# Side-chain preferences of an antibody Fv modelled against a DUF2622 protein

The target is a DUF2622 domain-containing protein from Morganellaceae.

Target sequence: MSEYLVRVEIYDASIEDYEFLHNAMSGIGMYKSLHIQGLDLKALPDGTYFGASLLTAIALRDRVLAISRPLSSDEPSIFVAQVSDWASCLHSLN

Starting Fv, with heavy (H:) and light (L:) chains each numbered sequentially: VH: QVQLVQSGAEVKKPGASVKVSCKASGYTFTDDFIHWVRQAPGQGLEWMGYIDPDNGNTKYAQNFQDRVTMTRDTSISTAYMELSRLRSDDTAVYYCARGSDKGTGFAMDYWGQGTTVTVSS VL: DIVMSQSPSSLSASVGDRVTITCKSSQSITLEYYGKNVLAWYQQKPGKSPKLLIYWADKLESGVPDRFSGSGSGTDFTLTISSLQPEDFATYYCQQSFNLFTFGQGTKLEIK

Predicted structure:
């Protein structure tokens, strides 16, 4: 499997639409927060998700598009990158 | 009530092909991956590959890459595995198994009953 | 590919015994920033399909008795049966899904 960073921007969305987006993204293994061993749960920047998947980047983008398109007034902006190395400076969700 | 039901036993000659079917029920067929795993008599489990039924994308184990084709028919919730240029060491039980991309760490949580393929001259 | 090595290859034990089976991967299978290990354990009885017991190295699959447990991290993993029952006579396989899918060679558990 591969680790991915996904950035999604949707337009004119309500708070309920963002909640739906986060829940649906978690349903495909893409999470808005990270569990860092020995630390509190950390928040990724807005519209940013991280996770592991068996999907290719193209297939993952297509799943994200299917999730996000009904929630957005314009075509969603989606970027999917397979991650080989990463570092962070993130805020705790506590 | 998730079920994977496979086609019946096959007897083949070396050089032939075999196509095993796997019919899924009790869940949304396109939500999860279908893996194929074989087990030669008295041996362990050997992963052959998977298919994503939603789009037909496949990933094959390197030693099967040239001989295996995995397909599906979403209208009847059925996956297929075809192995060509059979040889006697392809004699095995062939299983299909559901693999979730979520919730179970990509584990194979439901398995078909297996299909015995015998390759003999 | 990631090689999964199980030990022992076989063992005999009595009903009520505590049984431990080990599995070692040739490289780490930890998703470091999830704090999760991509390892599963399966039980297979003669003539039957494999059955998932444990996923994420330590999570018990629904319907599996709680005498089964998994532990370990990185490269070293353990399946434990706390009090062996007659129905636990089977072969046990570990399996990684970090890079493709690889099974251990199996551990045959025989009940004396």
């Amino acid at each position: 499997m591969s680790e991915y960073l996904v950035r999604v921007e949707i337009y004119d969305a309500s708070i309920e639409d963002y909640e739906f987006l986060h829940n649906a993204m978690s349903g495909i293994g893409m999470y808005k927060s990270l569990h860092i061993q020995g630390l509190d749960l950390k928040a990724l920047p807005d519209g940013t998700y991280f996770g592991a998947s068996l999907l290719t980047a193209i297939a993952l983008r297509d799943r994200v598009l299917a999730i996000s398109r009904p929630l957005s007034s314009d075509e969603p902006s989606i970027f999917v990158a397979q991650v080989s190395d990463w570092a962070s400076c993130l805020h705790s969700l506590n | 009530q998730v079920q994977l039901v496979q086609s019946g036993a096959e007897v083949k000659k070396p050089g032939a092909s075999v196509k095993v079917s796997c019919k899924a029920s009790g869940y949304t067929f396109t939500d999860d991956f279908i893996h194929w795993v074989r087990q030669a008599p008295g041996q362990g489990l050997e992963w052959m590959g998977y298919i994503d039924p939603d789009n037909g994308n496949t990933k094959y184990a390197q030693n099967f890459q040239d001989r295996v084709t995995m397909t599906r028919d979403t209208s009847i919730s059925t996956a297929y595995m075809e192995l060509s240029r059979l040889r006697s060491d392809d004699t095995a039980v062939y299983y299909c198994a559901r693999g979730s991309d979520k919730g179970t760490g990509f584990a194979m949580d439901y398995w078909g009953q297996g299909t015995t393929v015998t390759v003999s001259s | 590919d990631i090689v999964m090595s199980q030990s022992p290859s076989s063992l005999s034990a009595s009903v009520g015994d505590r049984v431990t089976i080990t599995c070692k991967s040739s490289q780490s299978i930890t998703l470091e920033y999830y704090g999760k290990n991509v390892l599963a354990w399966y039980q297979q009885k003669p003539g039957k399909s494999p059955k998932l017991l444990i996923y994420w190295a330590d999570k018990l699959e629904s319907g599996v008795p709680d005498r089964f447990s998994g532990s370990g991290s990185g490269t070293d993993f353990t399946l434990t049966i706390s009090s062996l029952q007659p129905e636990d006579f089977a072969t046990y396989y570990c399996q990684q899904s970090f890079n493709l899918f690889t099974f251990g060679q199996g551990t045959k558990l025989e009940i004396k």

All structures and binding effects here are computed rather than measured, and may be mistaken.

## Step 1. H:F106P

Proline replaces H:F106, a CDR-H3 residue that rests against target M1, A52, S53 and L54. The substitution is computed to be neutral, and the starting design remains the parent sequence. Proline keeps only the M1 and L54 contacts. Elsewhere, hydrogen bonds to the target backbone at L54 and H35 disappear, while H:D101, H:K102 and L:Y33 gain contacts with target L54, I28 and E3, respectively. These gains may offset the losses.

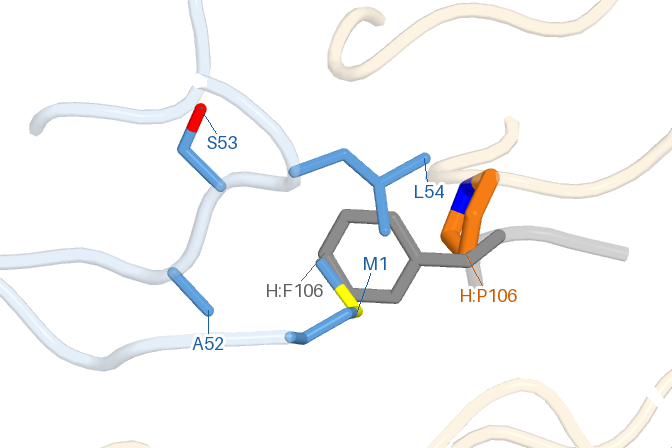
H:F106P beside target M1, A52, S53 and L54, with the old side chain gray, the new one orange and the target residues blue. Dashes in these pictures mark polar contacts in a single prediction; the description keeps to bonds found in a majority of the models.

## Step 2. L:Y34L

In CDR-L1, L:Y34 lies against target Y31 and is changed to leucine. The effect is computed to be strongly favorable, and this variant becomes the parent sequence. Leucine preserves the contact, and neighboring L:Y33 now reaches target Y31 and A52, although L:F98 loses its backbone hydrogen bond to target M1. A smaller side chain that is still hydrophobic probably lets the loop settle more closely.

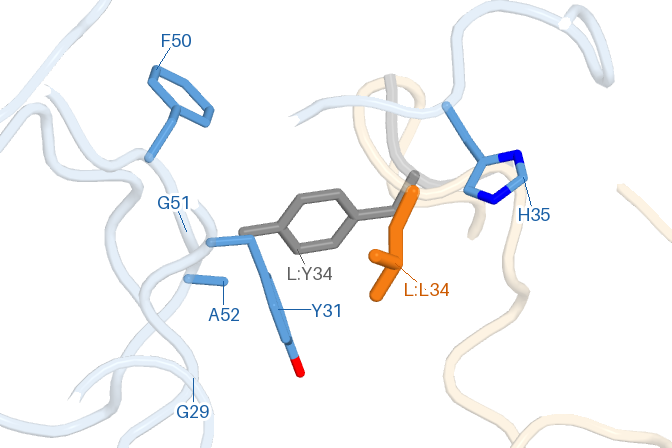
L:Y34L with target G29, Y31, H35, F50, G51 and A52.

## Step 3. H:F33Y

This step adds a hydroxyl to H:F33, the CDR-H1 ring that contacts target L54 and L55. It is computed to be strongly unfavorable and is not retained. No reliable pose emerges, so the new contacts are unknown. A polar ring tip may be poorly suited to the two leucines.

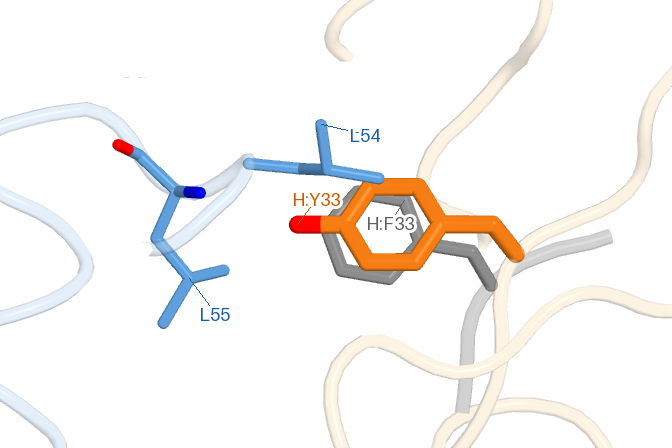
H:F33Y with target L54 and L55.

## Step 4. L:F98Q

L:F98 in CDR-L3, which only grazes target M1, becomes glutamine. The result is computed to be essentially unchanged, so the parent sequence stands. Glutamine makes the same marginal contact, suggesting that the aromatic ring contributes little here.

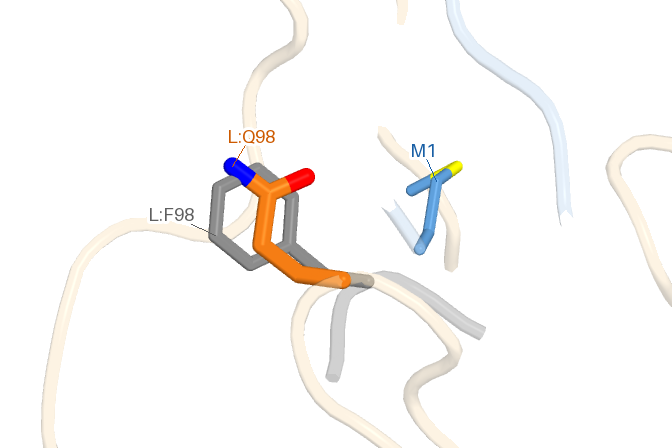
L:F98Q beside target M1.

## Step 5. L:E32R

The charge is reversed at L:E32, a CDR-L1 residue in faint contact with target H35. Computed to be favorable, the substitution enters the parent sequence. Arginine lies against target W86, while a hydrogen bond from the H:T30 backbone to target R63 is lost. The benefit plausibly arises because a long, cationic side chain pairs well with the electron-rich indole of tryptophan.

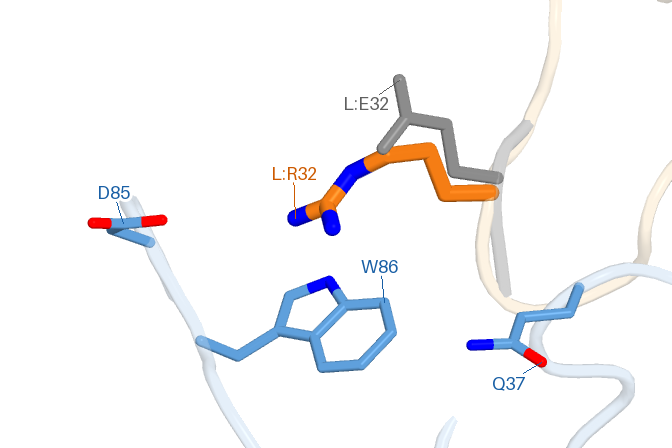
L:E32R with target Q37, D85 and W86.

## Step 6. L:L34K

Lysine replaces the leucine introduced in step 2, which sits against target Y31. This is computed to be highly unfavorable, and leucine stays. Lysine merely brushes target Y31 and H35, and L:L31 loses contact with target A52. The position appears to prefer compact hydrophobic packing to either a flexible charge or a bulky tyrosine.

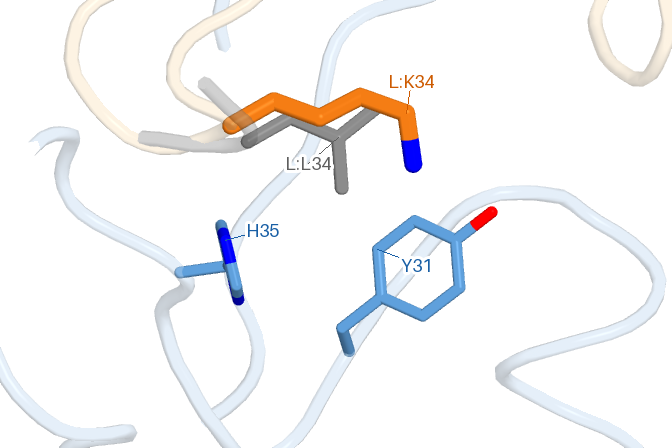
L:L34K with target Y31 and H35.

## Step 7. H:F33I

The H:F33 ring, which spans target L54 and L55, is exchanged for isoleucine. The exchange is computed to be unfavorable and is set aside. Isoleucine touches L54 but no longer L55. Hydrophobicity alone thus seems insufficient, and the reach of phenylalanine probably matters.

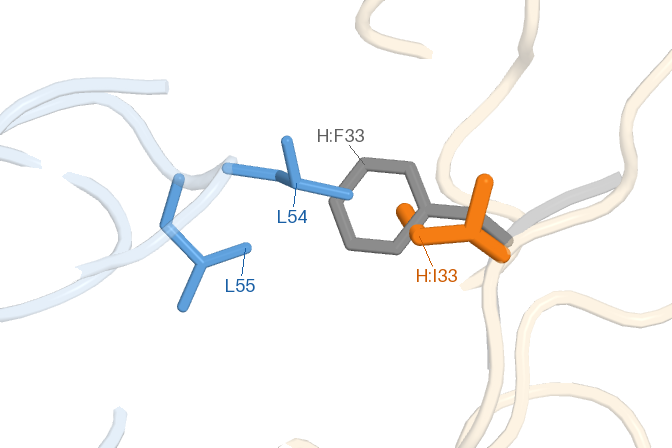
H:F33I beside target L54 and L55.

## Step 8. L:V38A

L:V38 in CDR-L1 has no persistent target contact in the parent sequence and is shortened to alanine. The outcome is computed to be strongly unfavorable, so valine is kept. Alanine also lacks a persistent contact, but the pose shifts. H:F106 and L:L31 leave target A52, and L:R32 leaves target W86, while new hydrogen bonds form from the Fv backbone to target E3 and R63. Valine may act indirectly, by supporting the shape of the loop.

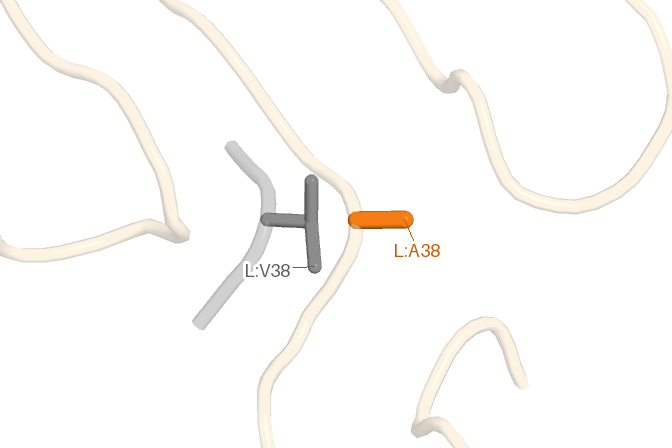
L:V38A, with no target residue near enough to be drawn.

## Step 9. H:D101E

H:D101 in CDR-H3, which lightly touches target I28 and S53, is lengthened to glutamate. With the effect computed to be neutral, aspartate remains. Glutamate forms hydrogen bonds to target S53 and the backbone of L54. Their value may be cancelled by the cost of ordering and desolvating the longer side chain.

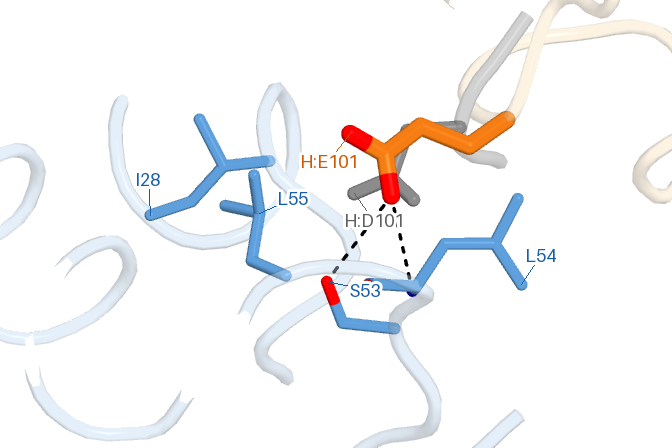
H:D101E with target I28, S53, L54 and L55.

## Step 10. H:F33Y

Tyrosine again replaces H:F33 over target L54 and L55, now in a parent sequence carrying L:E32R. It is computed to be strongly unfavorable here too and is discarded. Tyrosine keeps the L54 contact but trades packing against L55 for a hydrogen bond to its backbone, and L:V38 gains contact with target M1. The new bond apparently does not repay the lost nonpolar contact, consistent with the isoleucine result.

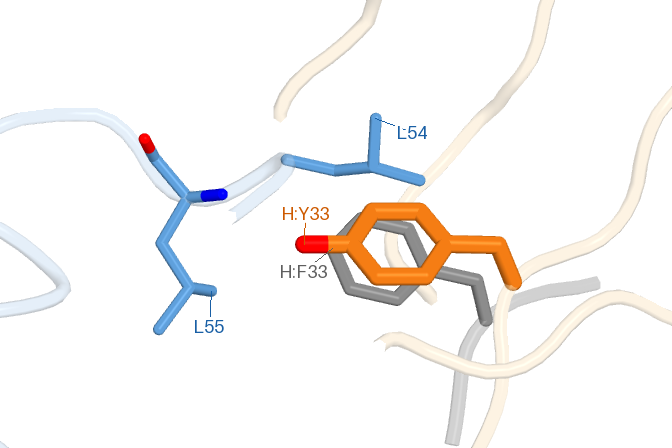
H:F33Y in the L:E32R background, with target L54 and L55.

## Step 11. L:Y33H

Histidine replaces L:Y33 in CDR-L1. The tyrosine contacts target Y31, L34, F50, G51, A52 and W86, hydrogen bonds to the A52 backbone, and pairs its own backbone with that of target H35. The substitution is computed to be unfavorable and is not kept. Histidine sits instead among target E3, F50, V83 and W86, with hydrogen bonds to E3 and W86. The smaller, more polar ring probably cannot fill the site that tyrosine occupies.

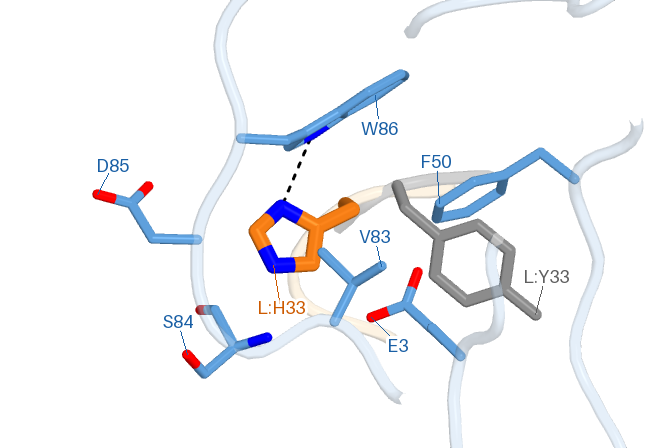
L:Y33H, with the parent Fv overlaid on the new pose, near target E3, F50, V83, S84, D85 and W86.

## Step 12. L:L31H

L:L31, a CDR-L1 residue nestled against target M1 and A52, becomes histidine. The change is computed to be highly unfavorable, leaving the parent sequence as it is. The pose is too uncertain to assign contacts, though a polar ring is plausibly a poor match for these nonpolar neighbors.

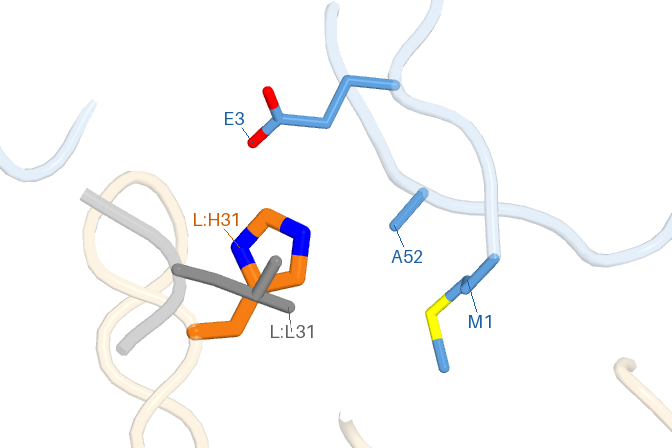
L:L31H with target M1, E3 and A52.

## Step 13. L:Y33Q

Glutamine takes the place of L:Y33 in the site lined by target Y31, L34, F50, G51, A52 and W86. This is computed to be strongly unfavorable, and tyrosine is retained. Only the W86 contact and the backbone bond with target H35 survive, and L:R32 loses W86. New contacts from H:T30 to target R63 and from L:L34 to target G51 evidently do not compensate. The order of tyrosine, histidine and glutamine suggests that the site rewards a large aromatic surface.

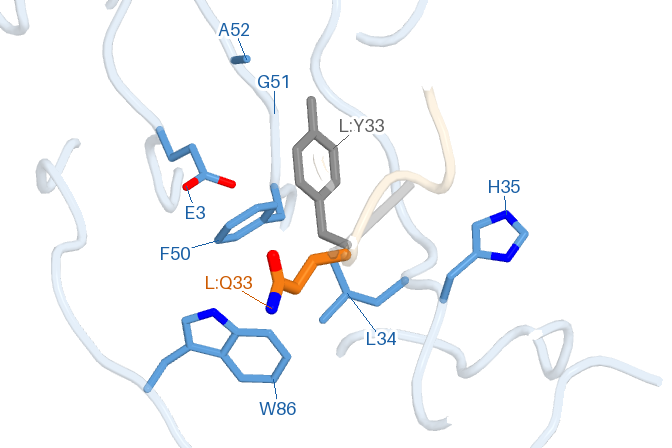
L:Y33Q with target E3, L34, H35, F50, G51, A52 and W86.

## Step 14. H:K102S

H:K102 in CDR-H3, which skims target G27, is reduced to serine. The substitution is computed to be favorable and joins the parent sequence. Serine only brushes target G27, I28 and G29, but L:G35 gains a backbone hydrogen bond with target H35. Removing a long, charged side chain may help the Fv seat itself, although the local contacts do not explain the gain.

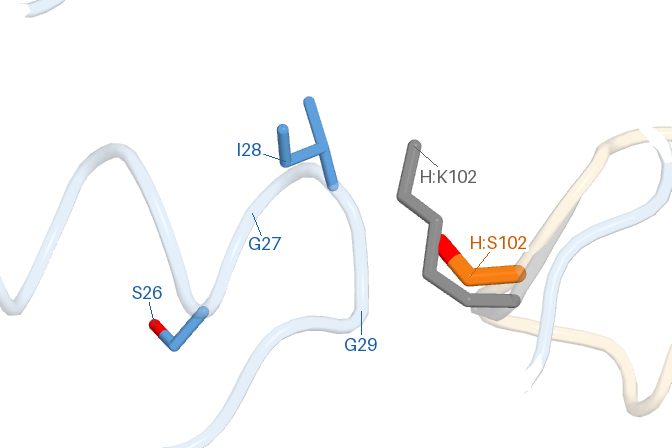
H:K102S with target S26, G27, I28 and G29.

## Step 15. H:D54L

Leucine replaces H:D54, the CDR-H2 residue that forms a salt bridge with target R63. The result is computed to be strongly unfavorable, and aspartate stays. Leucine still touches R63 but cannot balance its charge, which probably accounts for the penalty.

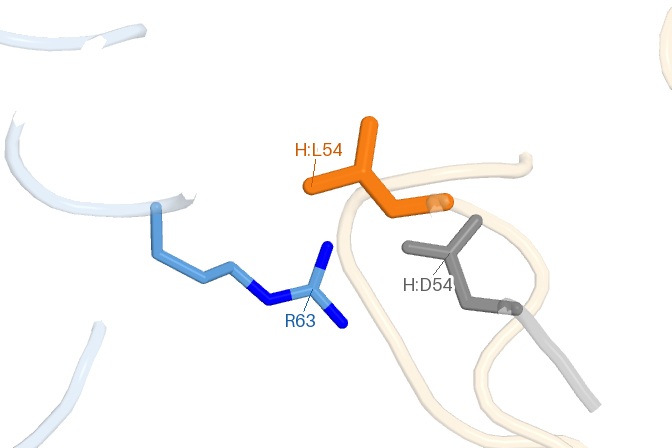
H:D54L beside target R63.

## The resulting design and the target's preferences

The best design carries L:Y34L + L:E32R + H:K102S. It is computed to be far more favorable than the start, and its interface is predicted with confidence.

Final sequence: VH: QVQLVQSGAEVKKPGASVKVSCKASGYTFTDDFIHWVRQAPGQGLEWMGYIDPDNGNTKYAQNFQDRVTMTRDTSISTAYMELSRLRSDDTAVYYCARGSDSGTGFAMDYWGQGTTVTVSS VL: DIVMSQSPSSLSASVGDRVTITCKSSQSITLRYLGKNVLAWYQQKPGKSPKLLIYWADKLESGVPDRFSGSGSGTDFTLTISSLQPEDFATYYCQQSFNLFTFGQGTKLEIK

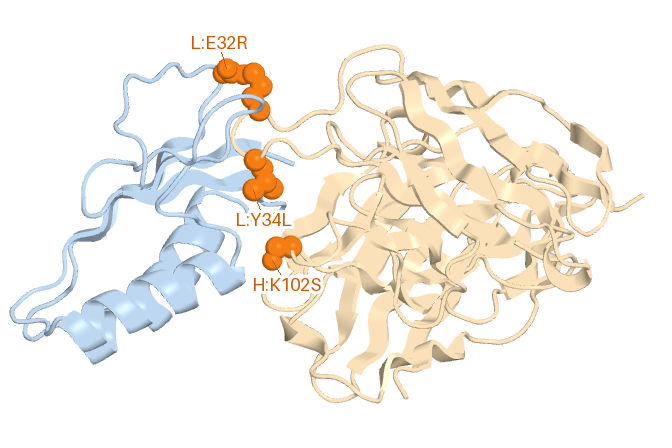
The final complex, with the target pale blue, the Fv pale orange and the side chains that differ from the start shown as orange spheres.

In the light chain, the predictions favor a closely fitted CDR-L1. It needs a large aromatic residue at L:33, with tyrosine the best of those tried, and leucines at L:31, against target M1 and A52, and at L:34, against target Y31. Arginine at L:32 suits target W86, and valine at L:38 is worth keeping despite having no lasting target contact.

In the heavy chain, they favor phenylalanine at H:33 across target L54 and L55, an acidic residue at H:54 opposite target R63, and a small serine over lysine at H:102. H:Y50, H:D101, H:F106 and L:F101 also gather around target L54. The substitutions tried at H:101, H:106 and L:98 make little predicted difference.

The predictions argue against polar or charged replacements for the CDR-L1 leucines, smaller residues at L:33 or L:38, tyrosine or isoleucine at H:33, and loss of the salt bridge. At H:33 and L:33 in particular, they favor broad packing over new hydrogen bonds gained at its expense.